Designing a nanobody against an acidic site on a bacterial DNA-binding protein

How do you grip a surface where charged and greasy side chains sit side by side? Our target is a DNA-binding protein from Actinomycetota. The site combines helices rich in acidic residues, which are costly to strip of water, with a largely nonpolar, proline-containing loop at the N-terminus. Every structure here is a model, so read each effect on binding as a prediction rather than a measurement.

Here is the target: MAGPPRFLTLTDVAETLNTSSAQVYALVRRGELPAIKLGGRGQWRVEAEKLEEYIAGLYRATEEYVERHPFVDTETPDQPVVDEPEQAGEAG

And here is the starting nanobody: QVQLQESGGGLVQAGGSLRLSCAASGSGANVGFVTWYRQAPGKQREWVATMLSAGKTYYASSVEGRFTLSRDNAKNTVYLQMNSLKPEDTAVYYCNLLQDAKHYWGQGTQVTVSS

Computed backbone of the complex, before any changes:
């Protein structure tokens, strides 16, 4: 590779976030993760800086949540989160 | 205010190893998207390696297989393990953090590889 990466595939993003490509596709389609769609075949790309901005936003949201809901040792976690929603295919 | 500090440079014989550190400090600092560059005297700055926030790594072809990035989130630090060092690796090494659409730079650490 000749230089720092600029654009990532949805697979690259999924590996980066330790989640599925279907989850990343959902983030992109909901507009939560900015992306570009290349051509009519639906090749998606996420700019590395936009991914970093998205991650920074999640850190800020988590900080706000922790501030509003201080931890107590006897407290149980929230309801289980469904980690593997039904996969969405790429539009193409 | 985010601040970066590189460390771990020094003098080493060819074939040797060094581990560089890039430590971030200051309110809100988070070693996410980190890039190492190097610059030898009289030459342009050269890209070395990049780690994305969640850990995927990329390397310049000149260092791939010899250099390895890693991260310790508890210490807010990214490491560059440099093995099989060559005289051509002699340079000042800089880390760059991309956070909140801003680039932060350290002051650099000197690596000298003698033949």
């Amino acid at each position: 590779m000749a230089g720092p990466p600029r654009f990532l595939t949805l697979t690259d993003v999924a590996e980066t976030l330790n989640t599925s490509s279907a989850q990343v596709y959902a983030l992109v389609r909901r507009g939560e993760l900015p992306a570009i769609k290349l051509g009519g075949r639906g090749q998606w790309r996420v700019e590395a800086e936009k991914l970093e901005e998205y991650i920074a936003g999640l850190y800020r949201a988590t900080e706000e949540y922790v501030e509003r809901h201080p931890f107590v040792d006897t407290e149980t976690p929230d309801q289980p989160v469904v980690d593997e929603p039904e996969q969405a295919g790429e539009a193409g | 205010q985010v601040q970066l500090q590189e460390s771990g440079g020094g003098l080493v014989q060819a074939g040797g190893s060094l581990r560089l550190s890039c430590a971030a400090s200051g309110s809100g600092a988070n070693v996410g998207f980190v890039t190492w560059y190097r610059q030898a005297p009289g030459k342009q700055r050269e890209w070395v390696a990049t780690m994305l926030s969640a850990g995927k790594t990329y390397y310049a072809s000149s260092v791939e297989g010899r250099f390895t990035l890693s991260r310790d989130n508890a210490k807010n630090t990214v490491y560059l393990q440099m093995n099989s060092l060559k005289p051509e690796d002699t340079a000042v090494y800089y880390c760059n953090l991309l956070q909140d659409a801003k680039h932060y730079w350290g002051q650099g650490t000197q690596v000298t590889v003698s033949s």

We number each chain sequentially, without an antibody numbering scheme. Each step makes replacements in the binder and is compared with the reference, the best design so far.

Step 1. If the binder is given F33R, it is predicted to bind the target worse. Phe33, in CDR1, rests against the target's Ala48 and Glu52. Arginine might seem a natural partner for that glutamate, but the variant has no reliable pose. Perhaps nonpolar packing matters more here than charge.

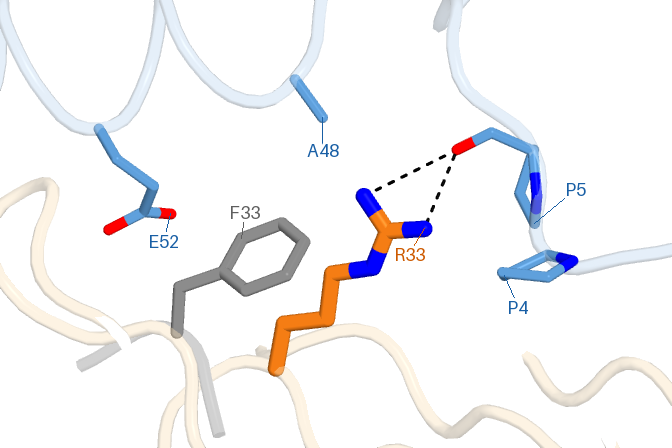
F33R near target Pro5, Ala48 and Glu52, with the old side chain gray, the new one orange and target residues blue, as in all the close-ups. These views use one predicted model apiece and draw its polar contacts as dashes; the text follows the consensus of the predictions, so the two can differ.

Step 2. The variant with F33I and Y59F, modelled with the target, is seemingly about the same as a binder. Isoleucine keeps position 33 nonpolar, and the binder's Tyr59, in CDR2, only grazes the target's Met1. The new pose is uncertain, and we keep the reference.

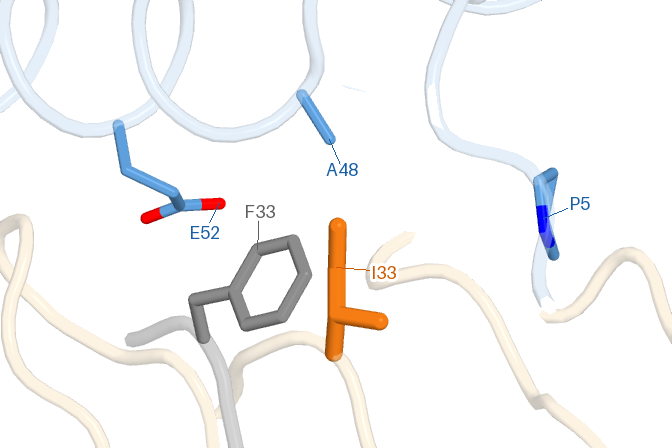
F33I with target Pro5, Ala48 and Glu52.

Step 3. For binding, K56L together with D100R is predicted to be harmful. Lys56, in CDR2, forms salt bridges with the target's Asp12 and Glu15, which leucine cannot do. Asp100, in CDR3, pairs with the target's Arg60. With both changed and no dependable pose, we cannot yet assign the loss.

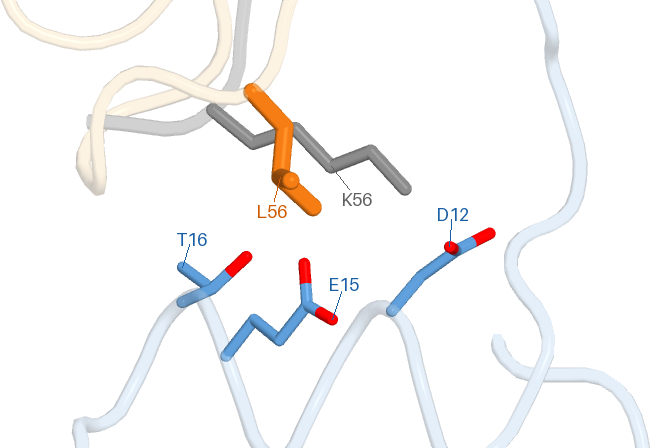
K56L with target Asp12, Glu15 and Thr16.

Step 4. Give the binder D100R alone, and it is predicted to bind better. The salt bridge to the target's Arg60 goes, but Arg100 makes a backbone hydrogen bond with the target's Glu52, and both packs against and hydrogen-bonds to the target's Tyr59. Arginine's long chain and flat, polar tip plausibly suit that ring.

Elsewhere, the binder's Leu52 gains contact with the target's Asp12 and its Leu98 with Ala48, while its Ala54 moves from Thr16 to Glu15. The binder's Phe33 and Ser53 both let go of the target's Glu52. This is our new reference, and it points to losing Lys56 as the trouble in step 3.

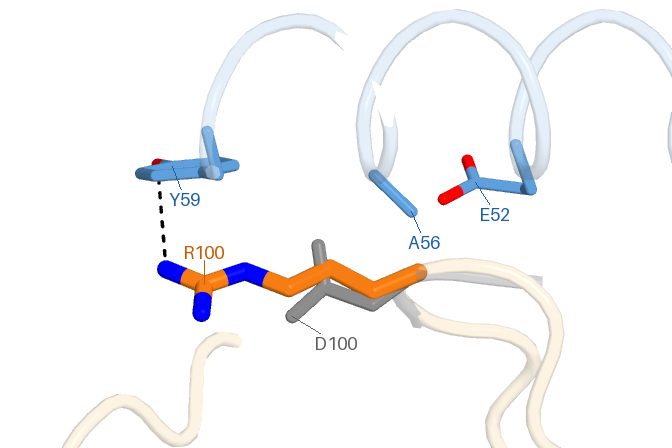
D100R with target Glu52, Ala56 and Tyr59.

Step 5. The A101P variant, as modelled, is seemingly a far weaker binder. Ala101, in CDR3, nestles against the target's Glu52 and Glu53. Proline removes a backbone NH and restricts the loop, which may disturb neighboring Arg100, though no clear pose confirms this.

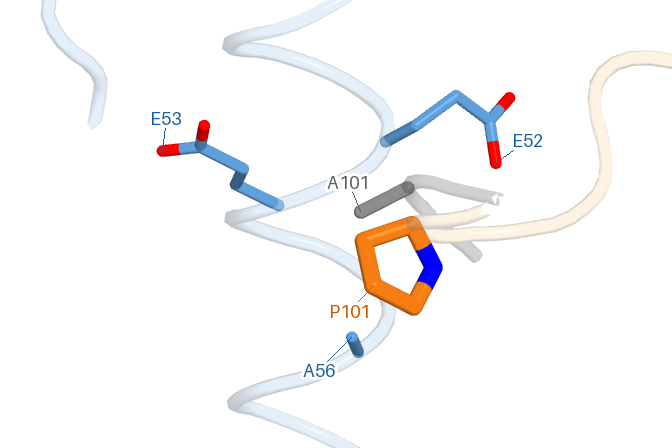
A101P with target Glu52, Glu53 and Ala56.

Step 6. Combining R100D and A101L is predicted to be very harmful to binding. We give up the arginine that meets the target's Tyr59, return a negative charge to an acidic neighborhood, and enlarge a closely packed alanine. The variant cannot be placed reliably, and either replacement could contribute.

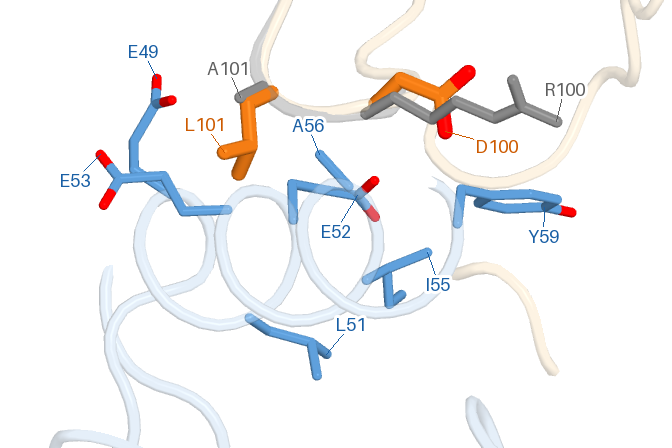
R100D and A101L with target Glu52, Glu53, Ala56 and Tyr59.

Step 7. With F33S, the binder is expected to bind far worse. In the reference, Phe33 covers the target's Ala48. The model finds no convincing pose with serine, which is probably too small and polar to stand in for the ring.

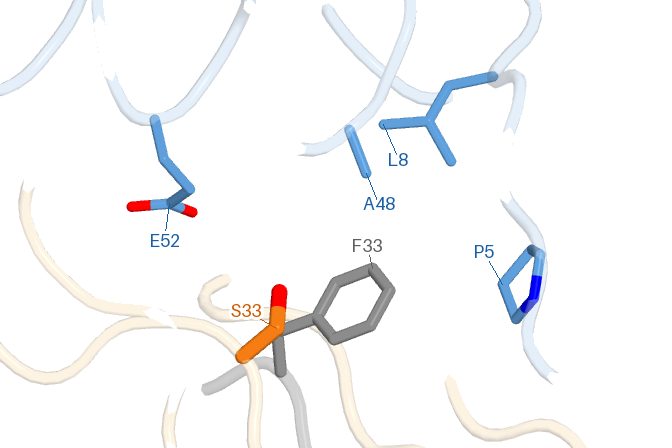
F33S with target Pro5, Leu8, Ala48 and Glu52.

Step 8. The variant carrying L52R and R100W appears, when modelled, to be a much weaker binder. The binder's Leu52, in CDR2, lies against the target's Leu8 and Asp12, so arginine could bring charge to a partly greasy spot. Tryptophan removes the charge at position 100. Without a trustworthy pose, we cannot separate the two.

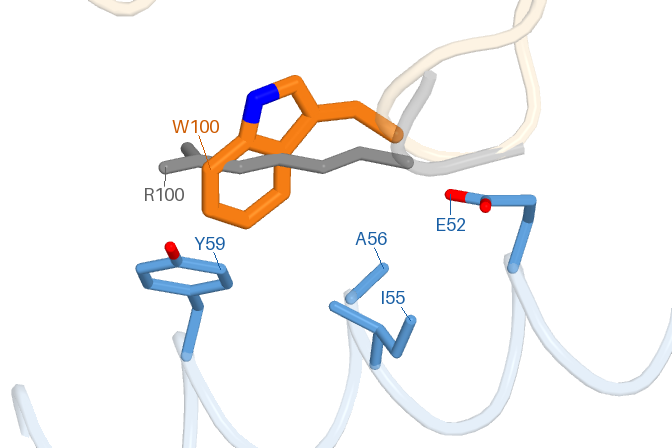
R100W with target Glu52, Ile55, Ala56 and Tyr59.

Step 9. For binding, Y58L with A101L is computed to be strongly harmful. Tyr58, in CDR2, lies on the target's Pro5, and aromatic rings generally pack well on proline. We lose that ring and again enlarge Ala101. Both are plausible costs, but the pose is unresolved.

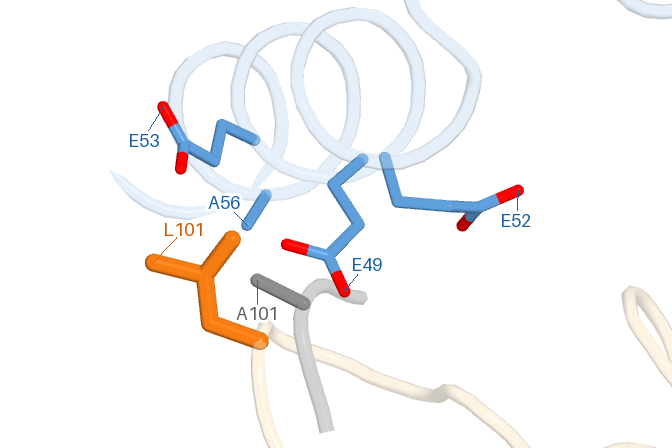
A101L with target Glu49, Glu52, Glu53 and Ala56.

Step 10. If the binder receives F33L, it is predicted to bind worse. Here we can see the contact fade: phenylalanine packs against the target's Ala48, whereas leucine hardly reaches it. Being nonpolar is apparently not enough. Isoleucine was tolerated in step 2, but with a second replacement and an earlier reference.

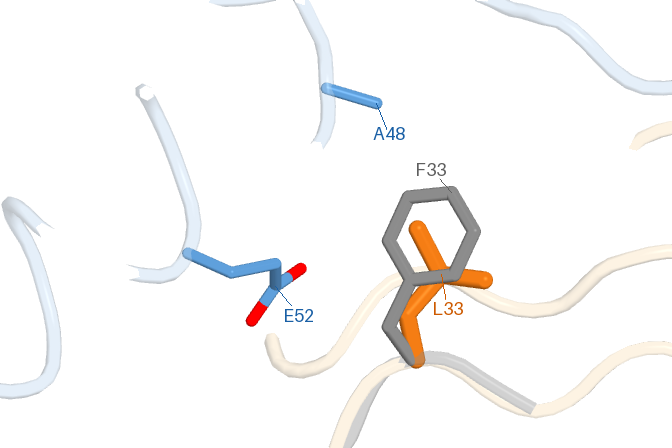
F33L with target Ala48 and Glu52.

Step 11. Modelled with L52F and L98D, the nanobody is seemingly a weaker binder. Leu98, in CDR3, packs against the target's Ala48, Glu49 and Glu52, where aspartate would face like charges. Phenylalanine adds bulk beside the target's Leu8. No firm pose tells us which matters more.

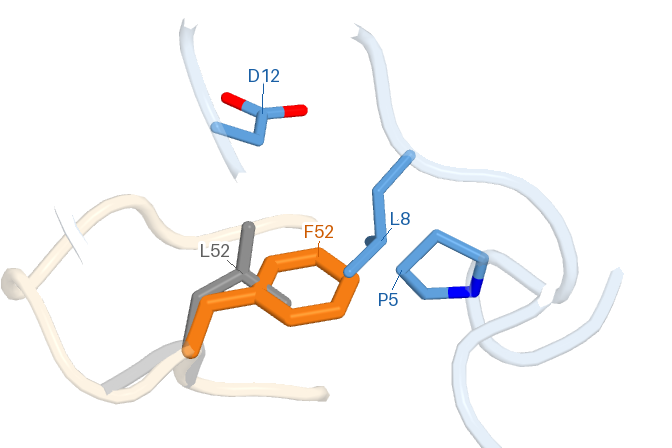
L52F with target Pro5, Leu8 and Asp12.

Step 12. On its own, R100N is predicted to harm binding. Asparagine can form hydrogen bonds, but it is short and neutral. Although its placement is uncertain, it probably cannot lie along the target's Tyr59 as arginine does.

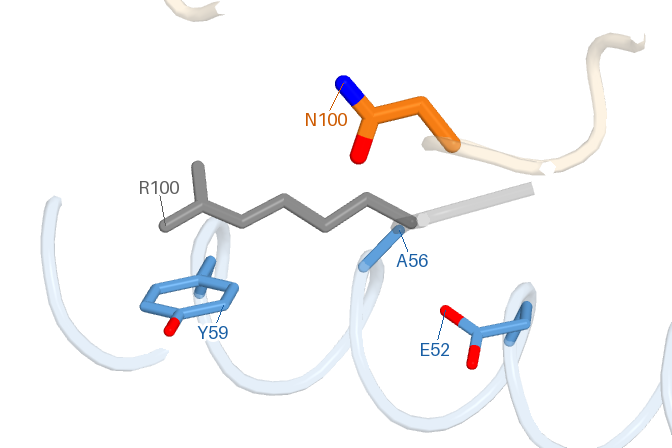
R100N with target Glu52, Ala56 and Tyr59.

Step 13. Given L98I and H103N, the binder is expected to bind much worse. Isoleucine moves the branch point of the side chain lying against the target's Ala48, Glu49 and Glu52. His103, also in CDR3, hydrogen-bonds to Glu49, which the shorter asparagine may miss. We have no reliable pose to explain so large a loss.

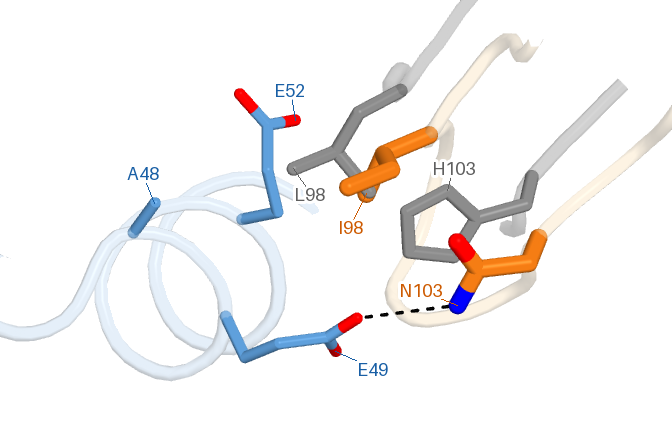
L98I and H103N with target Ala48, Glu49 and Glu52.

Step 14. The variant with L52Y and A101T, once modelled, looks like a weaker binder. Both side chains grow, one beside the target's Leu8 and Asp12, the other beside its Glu52 and Glu53. Crowding is a reasonable guess, though the pose is too doubtful to show it.

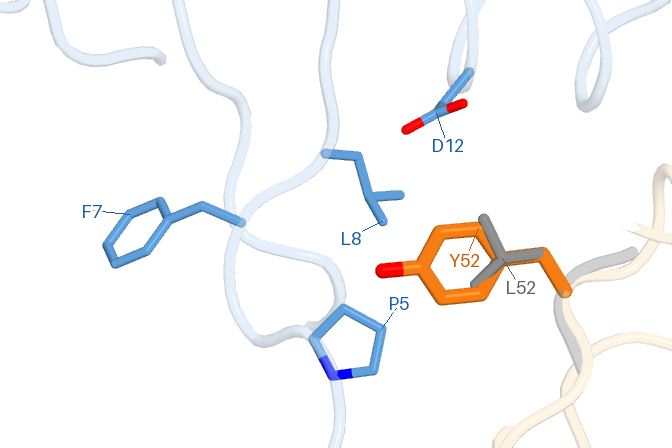
L52Y with target Pro5, Phe7, Leu8 and Asp12.

Step 15. For binding, A54R is expected to be harmful. Ala54, in CDR2, touches the target's Glu15, so a salt bridge looks possible, yet no dependable pose emerges. The contacts do not explain this; perhaps the loop sits too close for a long side chain.

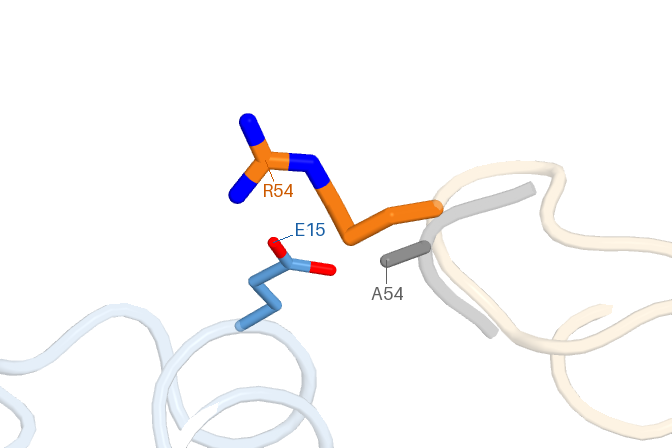
A54R with target Glu15.

Step 16. If we make Y58W and R100K, the binder is predicted to bind worse. Tryptophan offers the target's Pro5 a larger ring, and lysine keeps the charge near the target's Tyr59 but lacks arginine's flat tip. Shape may matter at either position, and the uncertain pose cannot tell us which.

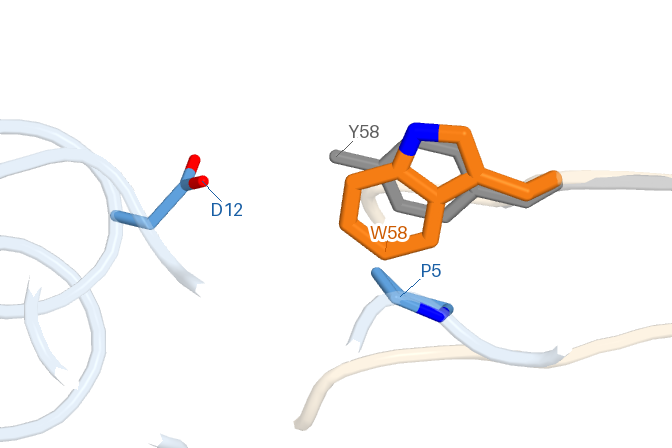
Y58W with target Pro5 and Asp12.

Step 17. The variant pairing Y58V with L98K is, as modelled, seemingly a far weaker binder. Valine removes the ring from the target's Pro5, while lysine swaps leucine's packing for a charge near the target's Glu49 and Glu52. No credible pose results, and any attraction apparently fails to make up the loss.

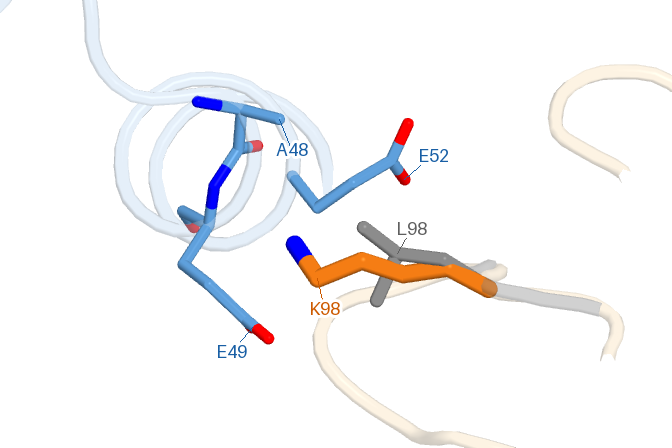
L98K with target Ala48, Glu49 and Glu52.

Step 18. For binding, L52I together with S53T is predicted to be strongly beneficial. These CDR2 residues keep their partners: Ile52 packs on the target's Leu8 and Asp12, and Thr53 on its Thr16. Around them, the binder's Phe33 gains contact with the target's Pro5, its Thr50 with Pro4 and its Ala54 with Asp12. Both new side chains branch close to the backbone, which may steady the loop and seat it more snugly. We cannot credit either alone, and both go into the reference.

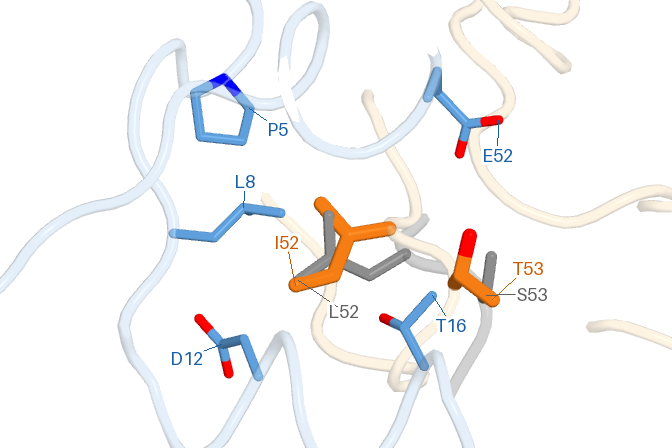
L52I and S53T with target Pro5, Leu8, Asp12, Thr16 and Glu52.

Our best design therefore carries L52I, S53T and D100R. It is predicted to bind far better than the starting nanobody, with moderate confidence in the modelled interface.

Here is its sequence: QVQLQESGGGLVQAGGSLRLSCAASGSGANVGFVTWYRQAPGKQREWVATMITAGKTYYASSVEGRFTLSRDNAKNTVYLQMNSLKPEDTAVYYCNLLQRAKHYWGQGTQVTVSS

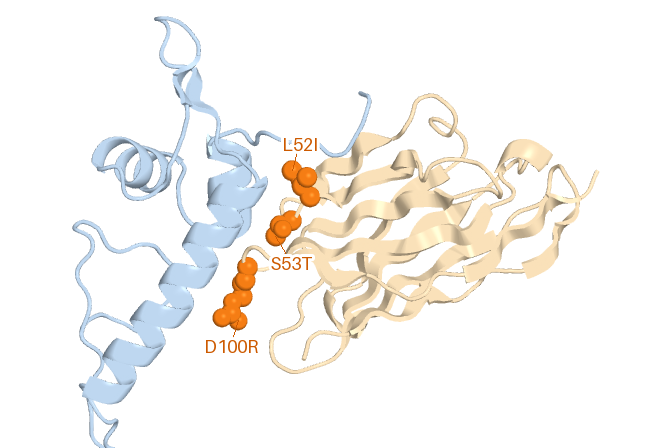
The whole final complex, with the target pale blue, the binder pale orange and the side chains that differ from the start as orange spheres.

So what does this target want? Against its N-terminal loop, the predictions favor a broad, largely aromatic surface. The binder's framework Trp47 covers the target's Met1 through Pro4, its Tyr58 meets Met1 and Pro5, and its Phe33 spans Pro5 and Ala48. The binder's Thr35 and Thr50 fill in, although they and Trp47 were never varied.

Along the target's Leu8 to Thr16, the predictions favor compact CDR2 side chains, namely Ile52, Thr53 and Ala54, with Lys56 supplying a salt bridge to the target's Asp12. On the target's helix from Ala48 to Tyr59, they favor the binder's Leu98 for packing, His103 for a hydrogen bond to Glu49, a small Ala101, and Arg100 lying against the target's Ala56 and Tyr59.

They disfavor small or charged residues at binder position 33, proline at 101 and arginine at 54. With less certainty, because the evidence comes from paired replacements, they also disfavor bulk at 52 and 101, charge at 98 and losing the tyrosine at 58. Acidic as this site is, the models favor positive charge only where the side chain also fits.